The target is a DUF357 domain-containing protein.

Target sequence: MCEETRNEAEKWLKKIENLEIHSKNKKGEEFKKNIESYISDSKYFLSKNDFVKSFEAVIWAWAFLEIGEDIKILEINNK

Starting nanobody, numbered sequentially along its chain: QLQLVESGGGLVQPGGSLRLSCAASGFTFSDYFMAWVRQPHGKGLEYIATINRDGSQTYYSDSVKGRFTISRDNAKNTLYLQMNSLKPEDTAMYYCARLNFPGYGGDHYKGQGTQVTVSS

Co-folded model of the target and the binder:
Amino acid sequence: MCEETRNEAEKWLKKIENLEIHSKNKKGEEFKKNIESYISDSKYFLSKNDFVKSFEAVIWAWAFLEIGEDIKILEINNK
Amino acid sequence: QLQLVESGGGLVQPGGSLRLSCAASGFTFSDYFMAWVRQPHGKGLEYIATINRDGSQTYYSDSVKGRFTISRDNAKNTLYLQMNSLKPEDTAMYYCARLNFPGYGGDHYKGQGTQVTVSS
Repeated sequence: MCEETRNEAEKWLKKIENLEIHSKNKKGEEFKKNIESYISDSKYFLSKNDFVKSFEAVIWAWAFLEIGEDIKILEINNK
Repeated sequence: QLQLVESGGGLVQPGGSLRLSCAASGFTFSDYFMAWVRQPHGKGLEYIATINRDGSQTYYSDSVKGRFTISRDNAKNTLYLQMNSLKPEDTAMYYCARLNFPGYGGDHYKGQGTQVTVSS
């Protein structure tokens, strides 16, 4: 359970950090900053062995990334 | 087959309330973040509320914060939106959406929508 949650948090952190996120407008800049904040929160919780909060934080980062792409205020590329 | 069916829309006076429902089937509902998305006629999409898998965390756009409440009942595979203090600018087609987490670039899925009209 704890090891599995840690592995999921680490996996999705690695994947999102391998993306180039480009804002298309001012709202996109706000979304990008919010995504970066969630990534930072996820890493913080991971360092404190709070794997559930770490996982939830990175999933929120992915949620805003998906939303931003769908409403066309973000452009996402792989590195 | 993945299916999202919205209901509960209608005509309401300014200041009124409505509760929207979204019945989900064809996927494990409790594994996914869910959202409500609205589209006023002839305008772009706005994600107004998002909820995590167990319902413990939510996010609202500034346009609806304090007036709308997203919730879910994972036992009934149902997503809800309680809308209070409705304004004419809330008039839109409202869609239930499944976010494709975890994953990048997956398909966005929305239901057929339910119309909300706020008018005197």

Every structure here, like every gain, loss or neutral outcome, is computed rather than measured.

What happens with p.Asn52Lys, in the binder's second complementarity-determining loop, CDR2? The starting asparagine forms a hydrogen bond with target Glu56 and rests against target Trp60.

Result: A large predicted loss, so the starting design stays. The variant cannot be placed on the target with confidence. A lysine near a glutamate may look attractive, but its long, charged side chain probably fits poorly where a short amide sat.

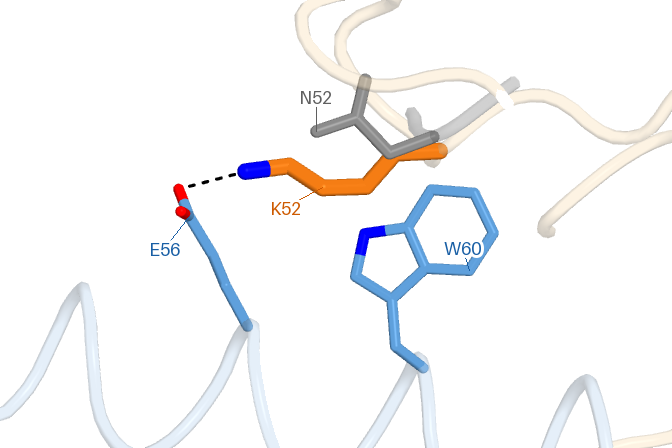
The p.Asn52Lys edit beside target Glu56 and Trp60, with the old side chain in gray, the new one in orange and target residues in blue. In every panel, a dashed line is a polar contact in that particular model; the discussion ignores those that don't recur across predictions.

How does the binder fare with p.Phe33Tyr and p.Gly103Ile together? Phe33, in CDR1, lies against target Ile59, Trp60 and Ala63, while Gly103, in CDR3, only grazes target Trp62.

Result: The pair ranks lower and is dropped. Tyr33 gains a hydrogen bond to target Glu56 and keeps Ile59 and Trp60, but loses Ala63. Ile103 finds no lasting partner. Binder Leu99 also lets go of target Ala63, and binder Tyr104 of target Leu19 and Leu65. The new bond may not repay the lost packing, though either edit could be responsible.

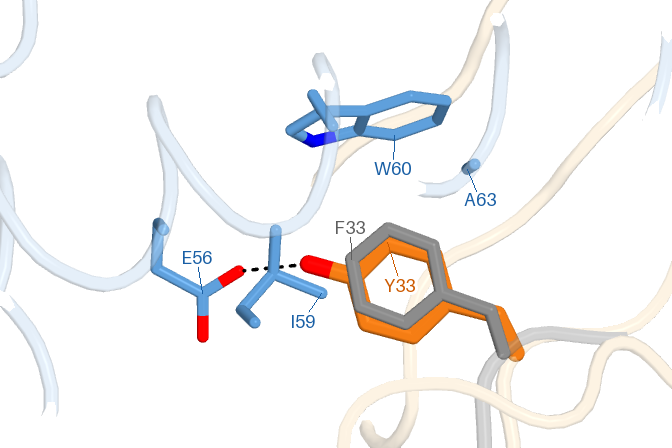
The p.Phe33Tyr edit with target Glu56, Ile59, Trp60 and Ala63.

What if the next step combines p.Asn52Leu with p.Pro102Val? Binder Asn52 touches target Glu56 and Trp60, and Pro102, in CDR3, leans on target Trp12.

Result: Predicted binding is sharply reduced, and neither edit is kept. No reliable arrangement of the complex emerges. Leucine is close to asparagine in size but lacks its hydrogen-bonding amide, and valine removes proline's restraint on the loop. Either change might matter.

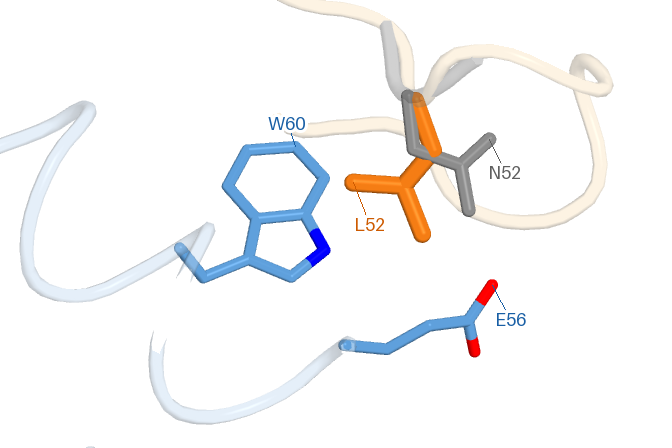
The p.Asn52Leu edit, laid onto the earlier design's pose, near target Glu56 and Trp60.

What do p.Gln57Ser and p.Asn100Lys do as a pair? Gln57, in CDR2, both touches and hydrogen-bonds to target Trp60. Asn100, in CDR3, makes a backbone hydrogen bond with target Glu66.

Result: A predicted gain, and both edits enter the best design so far. Ser57 still touches target Trp60, here without the hydrogen bond. Lys100 keeps the backbone bond and now also lies against target Glu66, while binder Tyr104 loses target Leu19 and Ile76. A positive side chain plausibly suits this acidic part of the target, but the two edits cannot be credited separately.

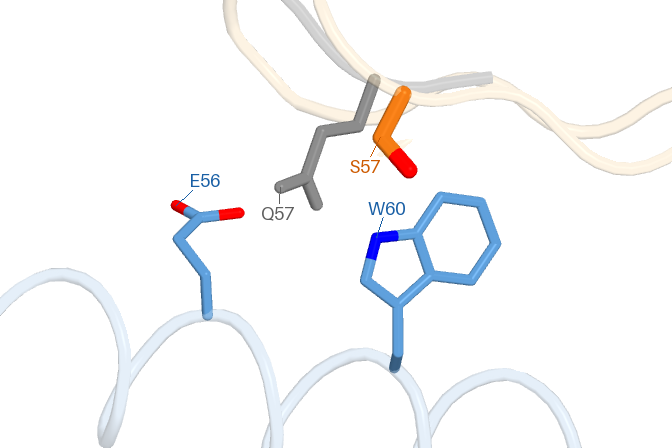
The p.Gln57Ser edit with target Glu56 and Trp60.

Where do p.Leu99Phe and p.His108Asn, at opposite ends of CDR3, take this design? Leu99 now contacts target Ala63 and Glu66, and His108 rests on that same glutamate and hydrogen-bonds to it.

Result: The variant ranks higher, and both edits are carried forward. Phe99 covers target Ile67 as well as Ala63 and Glu66. Asn108 retains the hydrogen bond without the packing. A broad ring may fill the space over the target's small alanine better than leucine does, although the edit at 108 could contribute too.

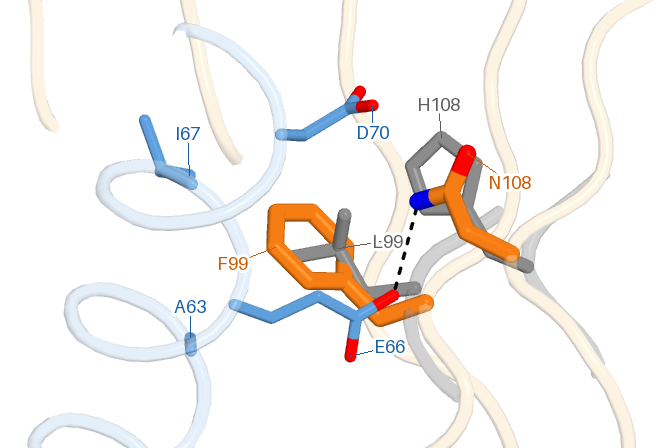
The p.Leu99Phe and p.His108Asn edits with target Ala63, Glu66, Ile67 and Asp70.

How does p.Asn52Lys behave in this updated binder? Here Asn52 touches target Trp60 but shows no hydrogen bond to Glu56.

Result: It is predicted to be severely damaging and is discarded. The model settles on no trustworthy placement. Since there is no bond to target Glu56 to lose this time, the asparagine's compact fit beside the tryptophan may matter in its own right.

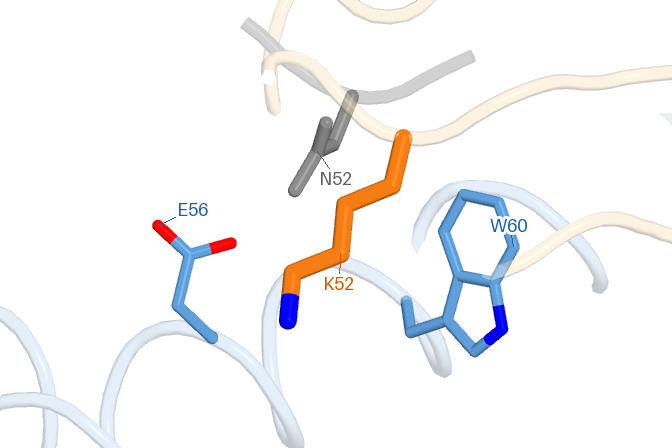
Target Glu56 and Trp60 around the binder's p.Asn52Lys edit.

What follows when p.Phe99Leu and p.Phe101Ile swap two CDR3 rings for branched side chains? Phe99 sits on target Ala63, Glu66 and Ile67, and Phe101 on target Trp12 and Trp62.

Result: The variant ranks far lower, and both rings stay. Leu99 reaches the same partners as before, but Ile101 has no stable hold on the target. New contacts from binder Pro102 to target Trp12, and from binder Tyr104 to target Leu19 and Ile76, do not compensate. Losing the ring against the tryptophans looks like the greater cost, though this step does not isolate it.

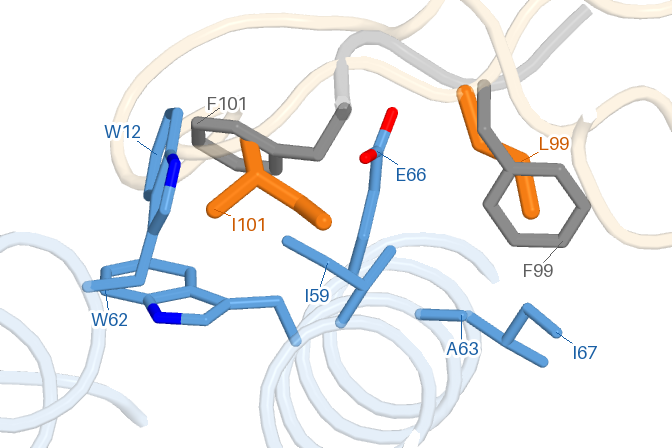
The p.Phe99Leu and p.Phe101Ile edits with target Trp12, Ile59, Trp62, Ala63, Glu66 and Ile67.

And what of p.Lys100Asn with p.Phe101Leu? Binder Lys100 has both side-chain packing and a backbone hydrogen bond at target Glu66, while Phe101 meets target Trp12 and Trp62.

Result: Predicted binding is reduced, and the pair is set aside. Asn100 keeps only the backbone bond. Leu101 touches target Ile59 instead of the tryptophans, and binder Pro102 picks up target Trp12. As with isoleucine, hydrophobic character alone seems a poor substitute for a flat ring at 101, though removing the lysine may add to the loss.

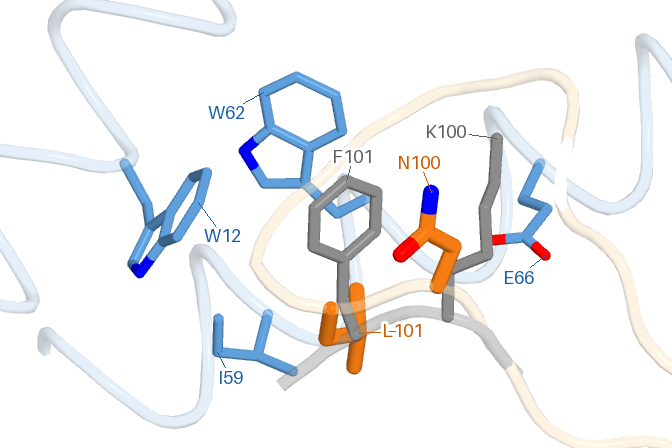
The p.Phe101Leu and p.Lys100Asn edits with target Trp12, Ile59, Trp62 and Glu66.

What happens if p.Phe99Leu and p.Lys100Asn restore two starting residues? Binder Phe99 spans target Ala63, Glu66 and Ile67, and Lys100 lies along Glu66.

Result: A predicted loss, so Phe99 and Lys100 remain. Leu99 contacts only target Ala63, and Asn100 keeps the backbone bond to Glu66 without the packing. The larger pair probably covers this stretch of helix more fully, but each residue's share is unresolved.

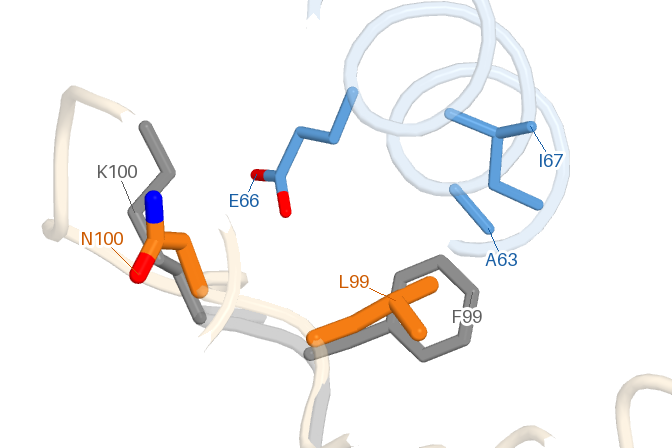
The p.Phe99Leu and p.Lys100Asn edits with target Ala63, Glu66 and Ile67.

How does the interface respond to p.Phe33Lys plus p.Phe99Tyr? Both binder rings touch target Ala63, with Phe33 extending to target Ile59 and Trp60, and Phe99 to target Glu66 and Ile67.

Result: The combination is predicted to be highly damaging and is not adopted. Its position on the target is too uncertain for contacts to be read. Bringing a charge and a hydroxyl into a largely nonpolar patch probably costs them their contact with water while offering little in return.

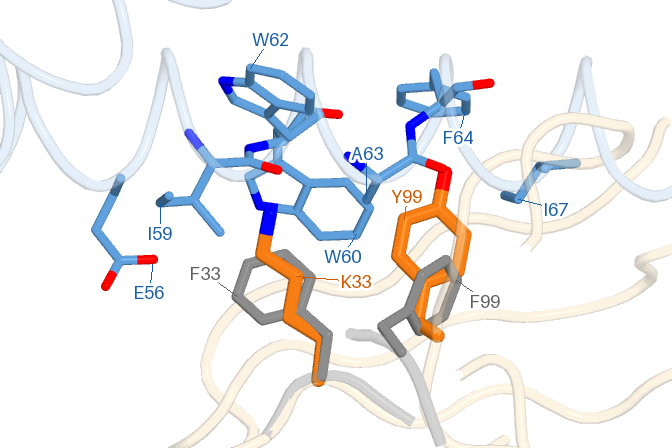
The p.Phe33Lys and p.Phe99Tyr edits, laid onto the earlier design's pose, with target residues including Ile59, Trp60, Ala63 and Ile67.

What comes of two valines, p.Asn52Val and p.Pro102Val? In the best design so far, Asn52 rests on target Trp60, and Pro102 on target Phe55 and Ile59.

Result: This variant ranks much lower and is left behind, with no dependable model of the complex. Valine branches close to the backbone and offers neither asparagine's polar group nor proline's ring, so it could disturb either loop.

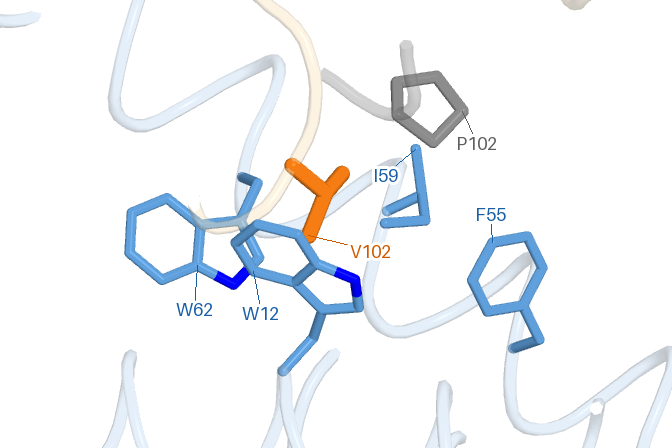
The p.Pro102Val edit, laid onto the earlier design's pose, with target Trp12, Phe55, Ile59 and Trp62.

What difference does one hydroxyl make in p.Phe101Tyr? The binder's phenylalanine lies against target Trp12 and Trp62.

Result: Predicted binding is improved, and Tyr101 joins the best design so far. It touches the same tryptophans, consistent with a preference for an aromatic ring here. The gain belongs to this edit alone, but no new hydrogen bond appears, and the contacts do not explain the advantage over phenylalanine.

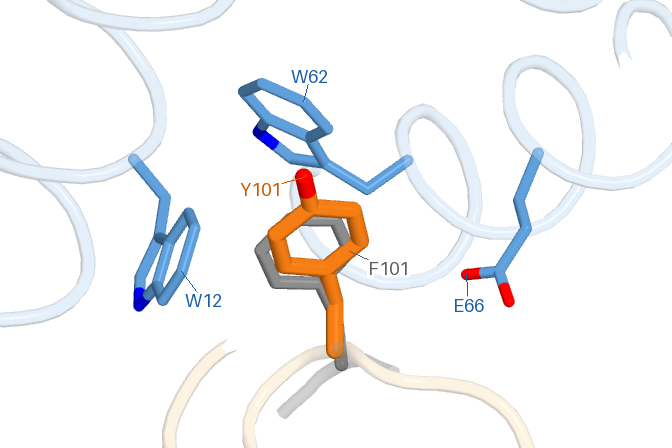
The p.Phe101Tyr edit with target Trp12, Trp62 and Glu66.

With Tyr101 in the binder, what does p.Asn52Lys do? Asn52 once more hydrogen-bonds to target Glu56 while touching Trp60.

Result: A large predicted loss, and the asparagine stays. This time Lys52 does form a salt bridge with target Glu56, but it gives up Trp60. Pairing opposite charges apparently cannot replace the close fit of the smaller residue, so an appealing new contact need not mean a better design.

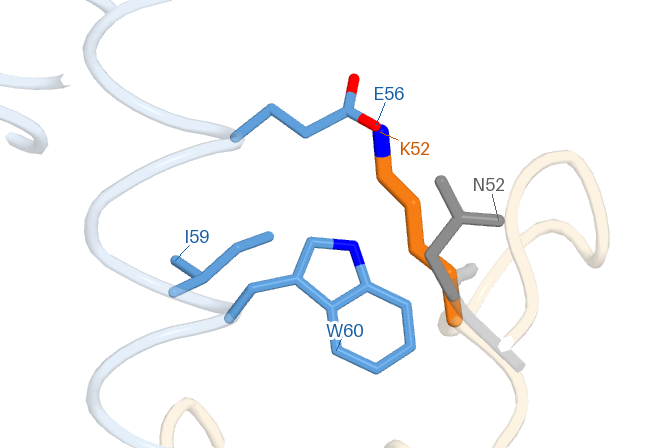
The p.Asn52Lys edit with target Glu56, Ile59 and Trp60.

What if p.Asn52Lys comes with p.Pro102Glu? The binder's asparagine contacts target Glu56 and Trp60, and its proline sits against target Phe55 and Ile59.

Result: Predicted binding is greatly reduced, and both edits are rejected. Lys52 again pairs with target Glu56, but Glu102 makes no persistent contact. The binder shifts on the target, and its Ser57 parts from target Trp60. The lysine is damaging enough alone that the glutamate's effect cannot be judged here.

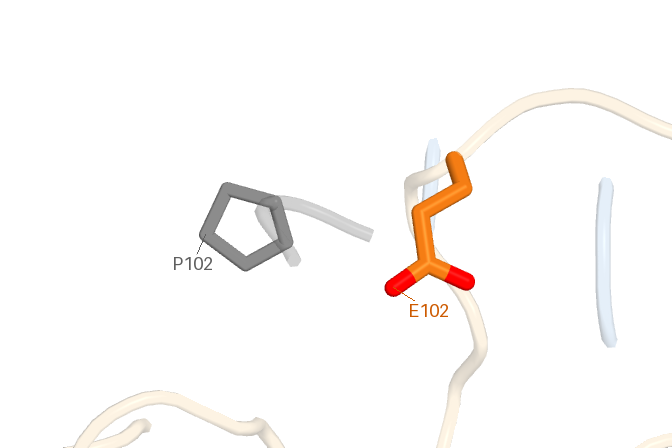
The p.Pro102Glu edit, with the old binder laid onto the new pose and no target residue near enough to draw.

How does p.Tyr104Leu, further along CDR3, affect the design? At this stage Tyr104 has no consistent partner on the target.

Result: The edit is predicted to be tolerated, ranking about the same, and the best design so far keeps its tyrosine. Leu104 has no consistent partner either. The position seems peripheral, which fits the way its contacts come and go in earlier steps.

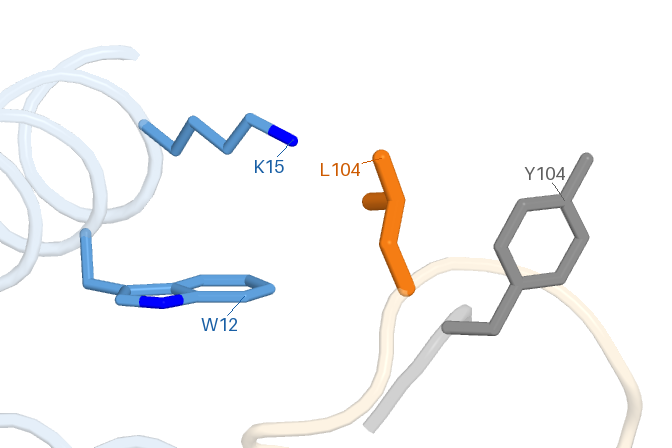
The p.Tyr104Leu edit with target Trp12 and Lys15.

What does p.Phe99Tyr do on its own? The binder's Phe99 covers target Ala63, Glu66 and Ile67.

Result: It ranks far lower, so phenylalanine is retained. Tyr99 still touches target Ala63 and Ile67 but loses Glu66, and the binder moves. Its Ser57 loses a hydrogen bond to target Trp60, and its Pro102 leaves target Phe55 and Ile59. There may be no room or partner for a hydroxyl here. The same chemical change that is favored at 101 thus has the opposite effect at 99.

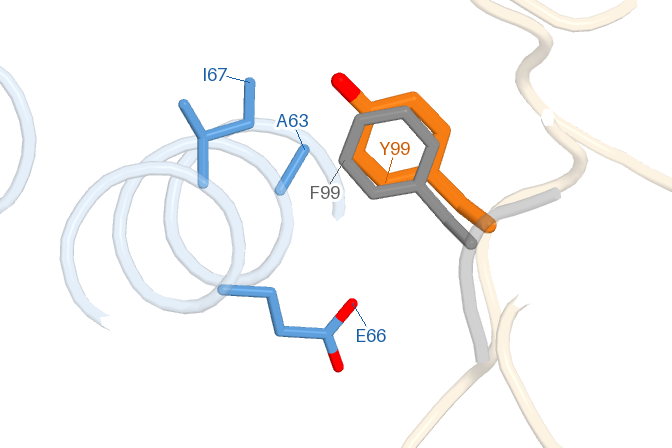
The p.Phe99Tyr edit with target Ala63, Glu66 and Ile67.

How do p.Asn52Lys and p.Tyr104Leu act together? Binder Asn52 engages target Glu56 and Trp60, whereas Tyr104 holds nothing steadily.

Result: The pair brings a steep predicted loss and is not kept. No credible bound arrangement is found. Because the edit at 104 is about neutral alone and the edit at 52 is strongly damaging alone, the lysine is the likely cause.

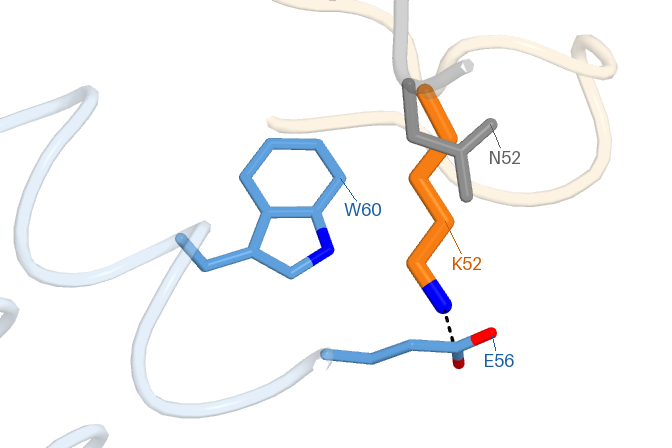
A close view of p.Asn52Lys next to target Glu56 and Trp60.

What about p.Asn52Pro with p.Tyr59Phe? Binder Asn52 bonds to target Glu56 and touches Trp60, and Tyr59, at the edge of CDR2, lies against target Trp60 and Phe64.

Result: Predicted binding is strongly reduced, and neither edit goes forward. Phe59 keeps the tyrosine's partners, while Pro52 touches target Trp60 without bonding to Glu56. The binder changes position, its Phe33 losing target Ala63 and its Ser57 losing all contact with target Trp60. Proline, which restricts the backbone and cannot donate a hydrogen bond, is the likelier culprit, but the edit at 59 is never tested alone.

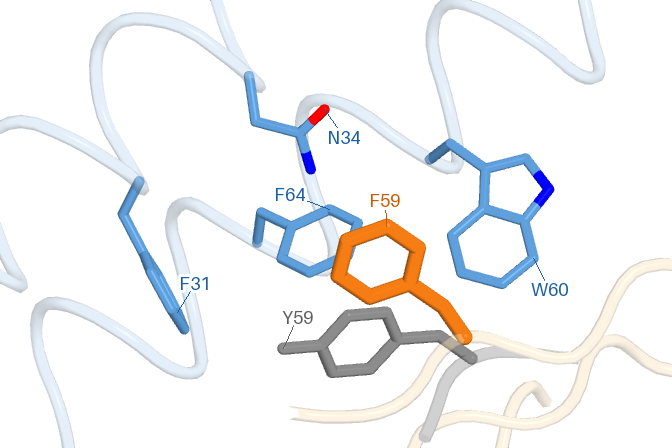
The p.Tyr59Phe edit with target Phe31, Asn34, Trp60 and Phe64.

What is the effect of p.Pro102Asp by itself? The binder's proline rests on target Phe55 and Ile59.

Result: The design ranks lower, and proline stays. Asp102 finds no stable contact. Binder Tyr101 gains a backbone hydrogen bond with target Glu66 but loses Trp62, and binder Tyr104 picks up target Leu19 and Ile76. A carboxylate probably suits this nonpolar patch poorly, and removing proline may also let the loop rearrange.

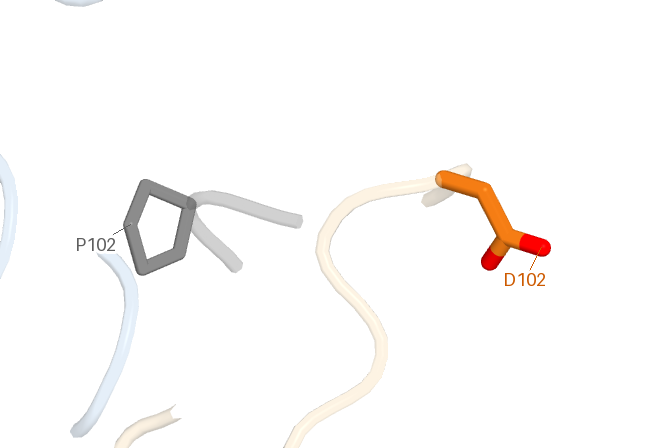
The p.Pro102Asp edit, with the old binder laid onto the new pose and no target residue close enough to show.

The best design overall carries p.Gln57Ser, p.Leu99Phe, p.Asn100Lys, p.Phe101Tyr and p.His108Asn. It ranks far higher than the start, and its interface is predicted with confidence.

Final sequence: QLQLVESGGGLVQPGGSLRLSCAASGFTFSDYFMAWVRQPHGKGLEYIATINRDGSSTYYSDSVKGRFTISRDNAKNTLYLQMNSLKPEDTAMYYCARFKYPGYGGDNYKGQGTQVTVSS

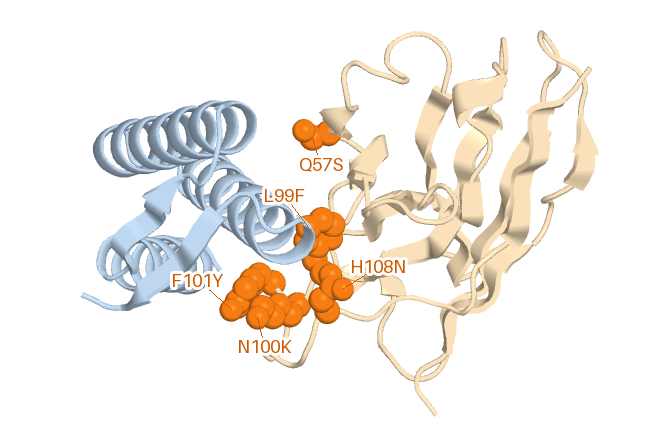
The whole final complex, with the target in pale blue, the binder in pale orange and side chains that differ from the start as orange spheres.

What, then, does this target want from a binder? The predictions favor aromatic rings spread over its helical surface. Binder Phe33 covers target Ile59, Trp60 and Ala63, and binder Phe99 continues across target Ala63, Glu66 and Ile67. At binder position 101, a ring meets target Trp12 and Trp62, with tyrosine preferred to phenylalanine. Next to it, Pro102 supplies a compact, nonpolar contact with target Phe55 and Ile59.

Around target Trp60, the favored design gathers Thr50, Asn52, Ser57 and Tyr59, with the small, neutral Asn52 also bonding to target Glu56. Further along the helix, binder Lys100 makes a backbone hydrogen bond with target Glu66, and target Asp70 takes a hydrogen bond from binder Tyr47 and a salt bridge from binder Lys110. Tyr47 also lies against target Ile67 and Ile71. Binder positions 47, 50 and 110 are never varied, and Ser57, Lys100 and Asn108 arrive only in paired edits, so their individual value is less certain.

In the binder, the predictions argue most directly against lysine at 52, tyrosine at 99 and aspartate at 102. Paired edits also caution against leucine, valine or proline at 52, aliphatic side chains at 101, and replacing Phe33, while position 104 accepts leucine with little change. Overall, they favor keeping close aromatic packing and a small polar residue at 52 over trading either for a new hydrogen bond or salt bridge.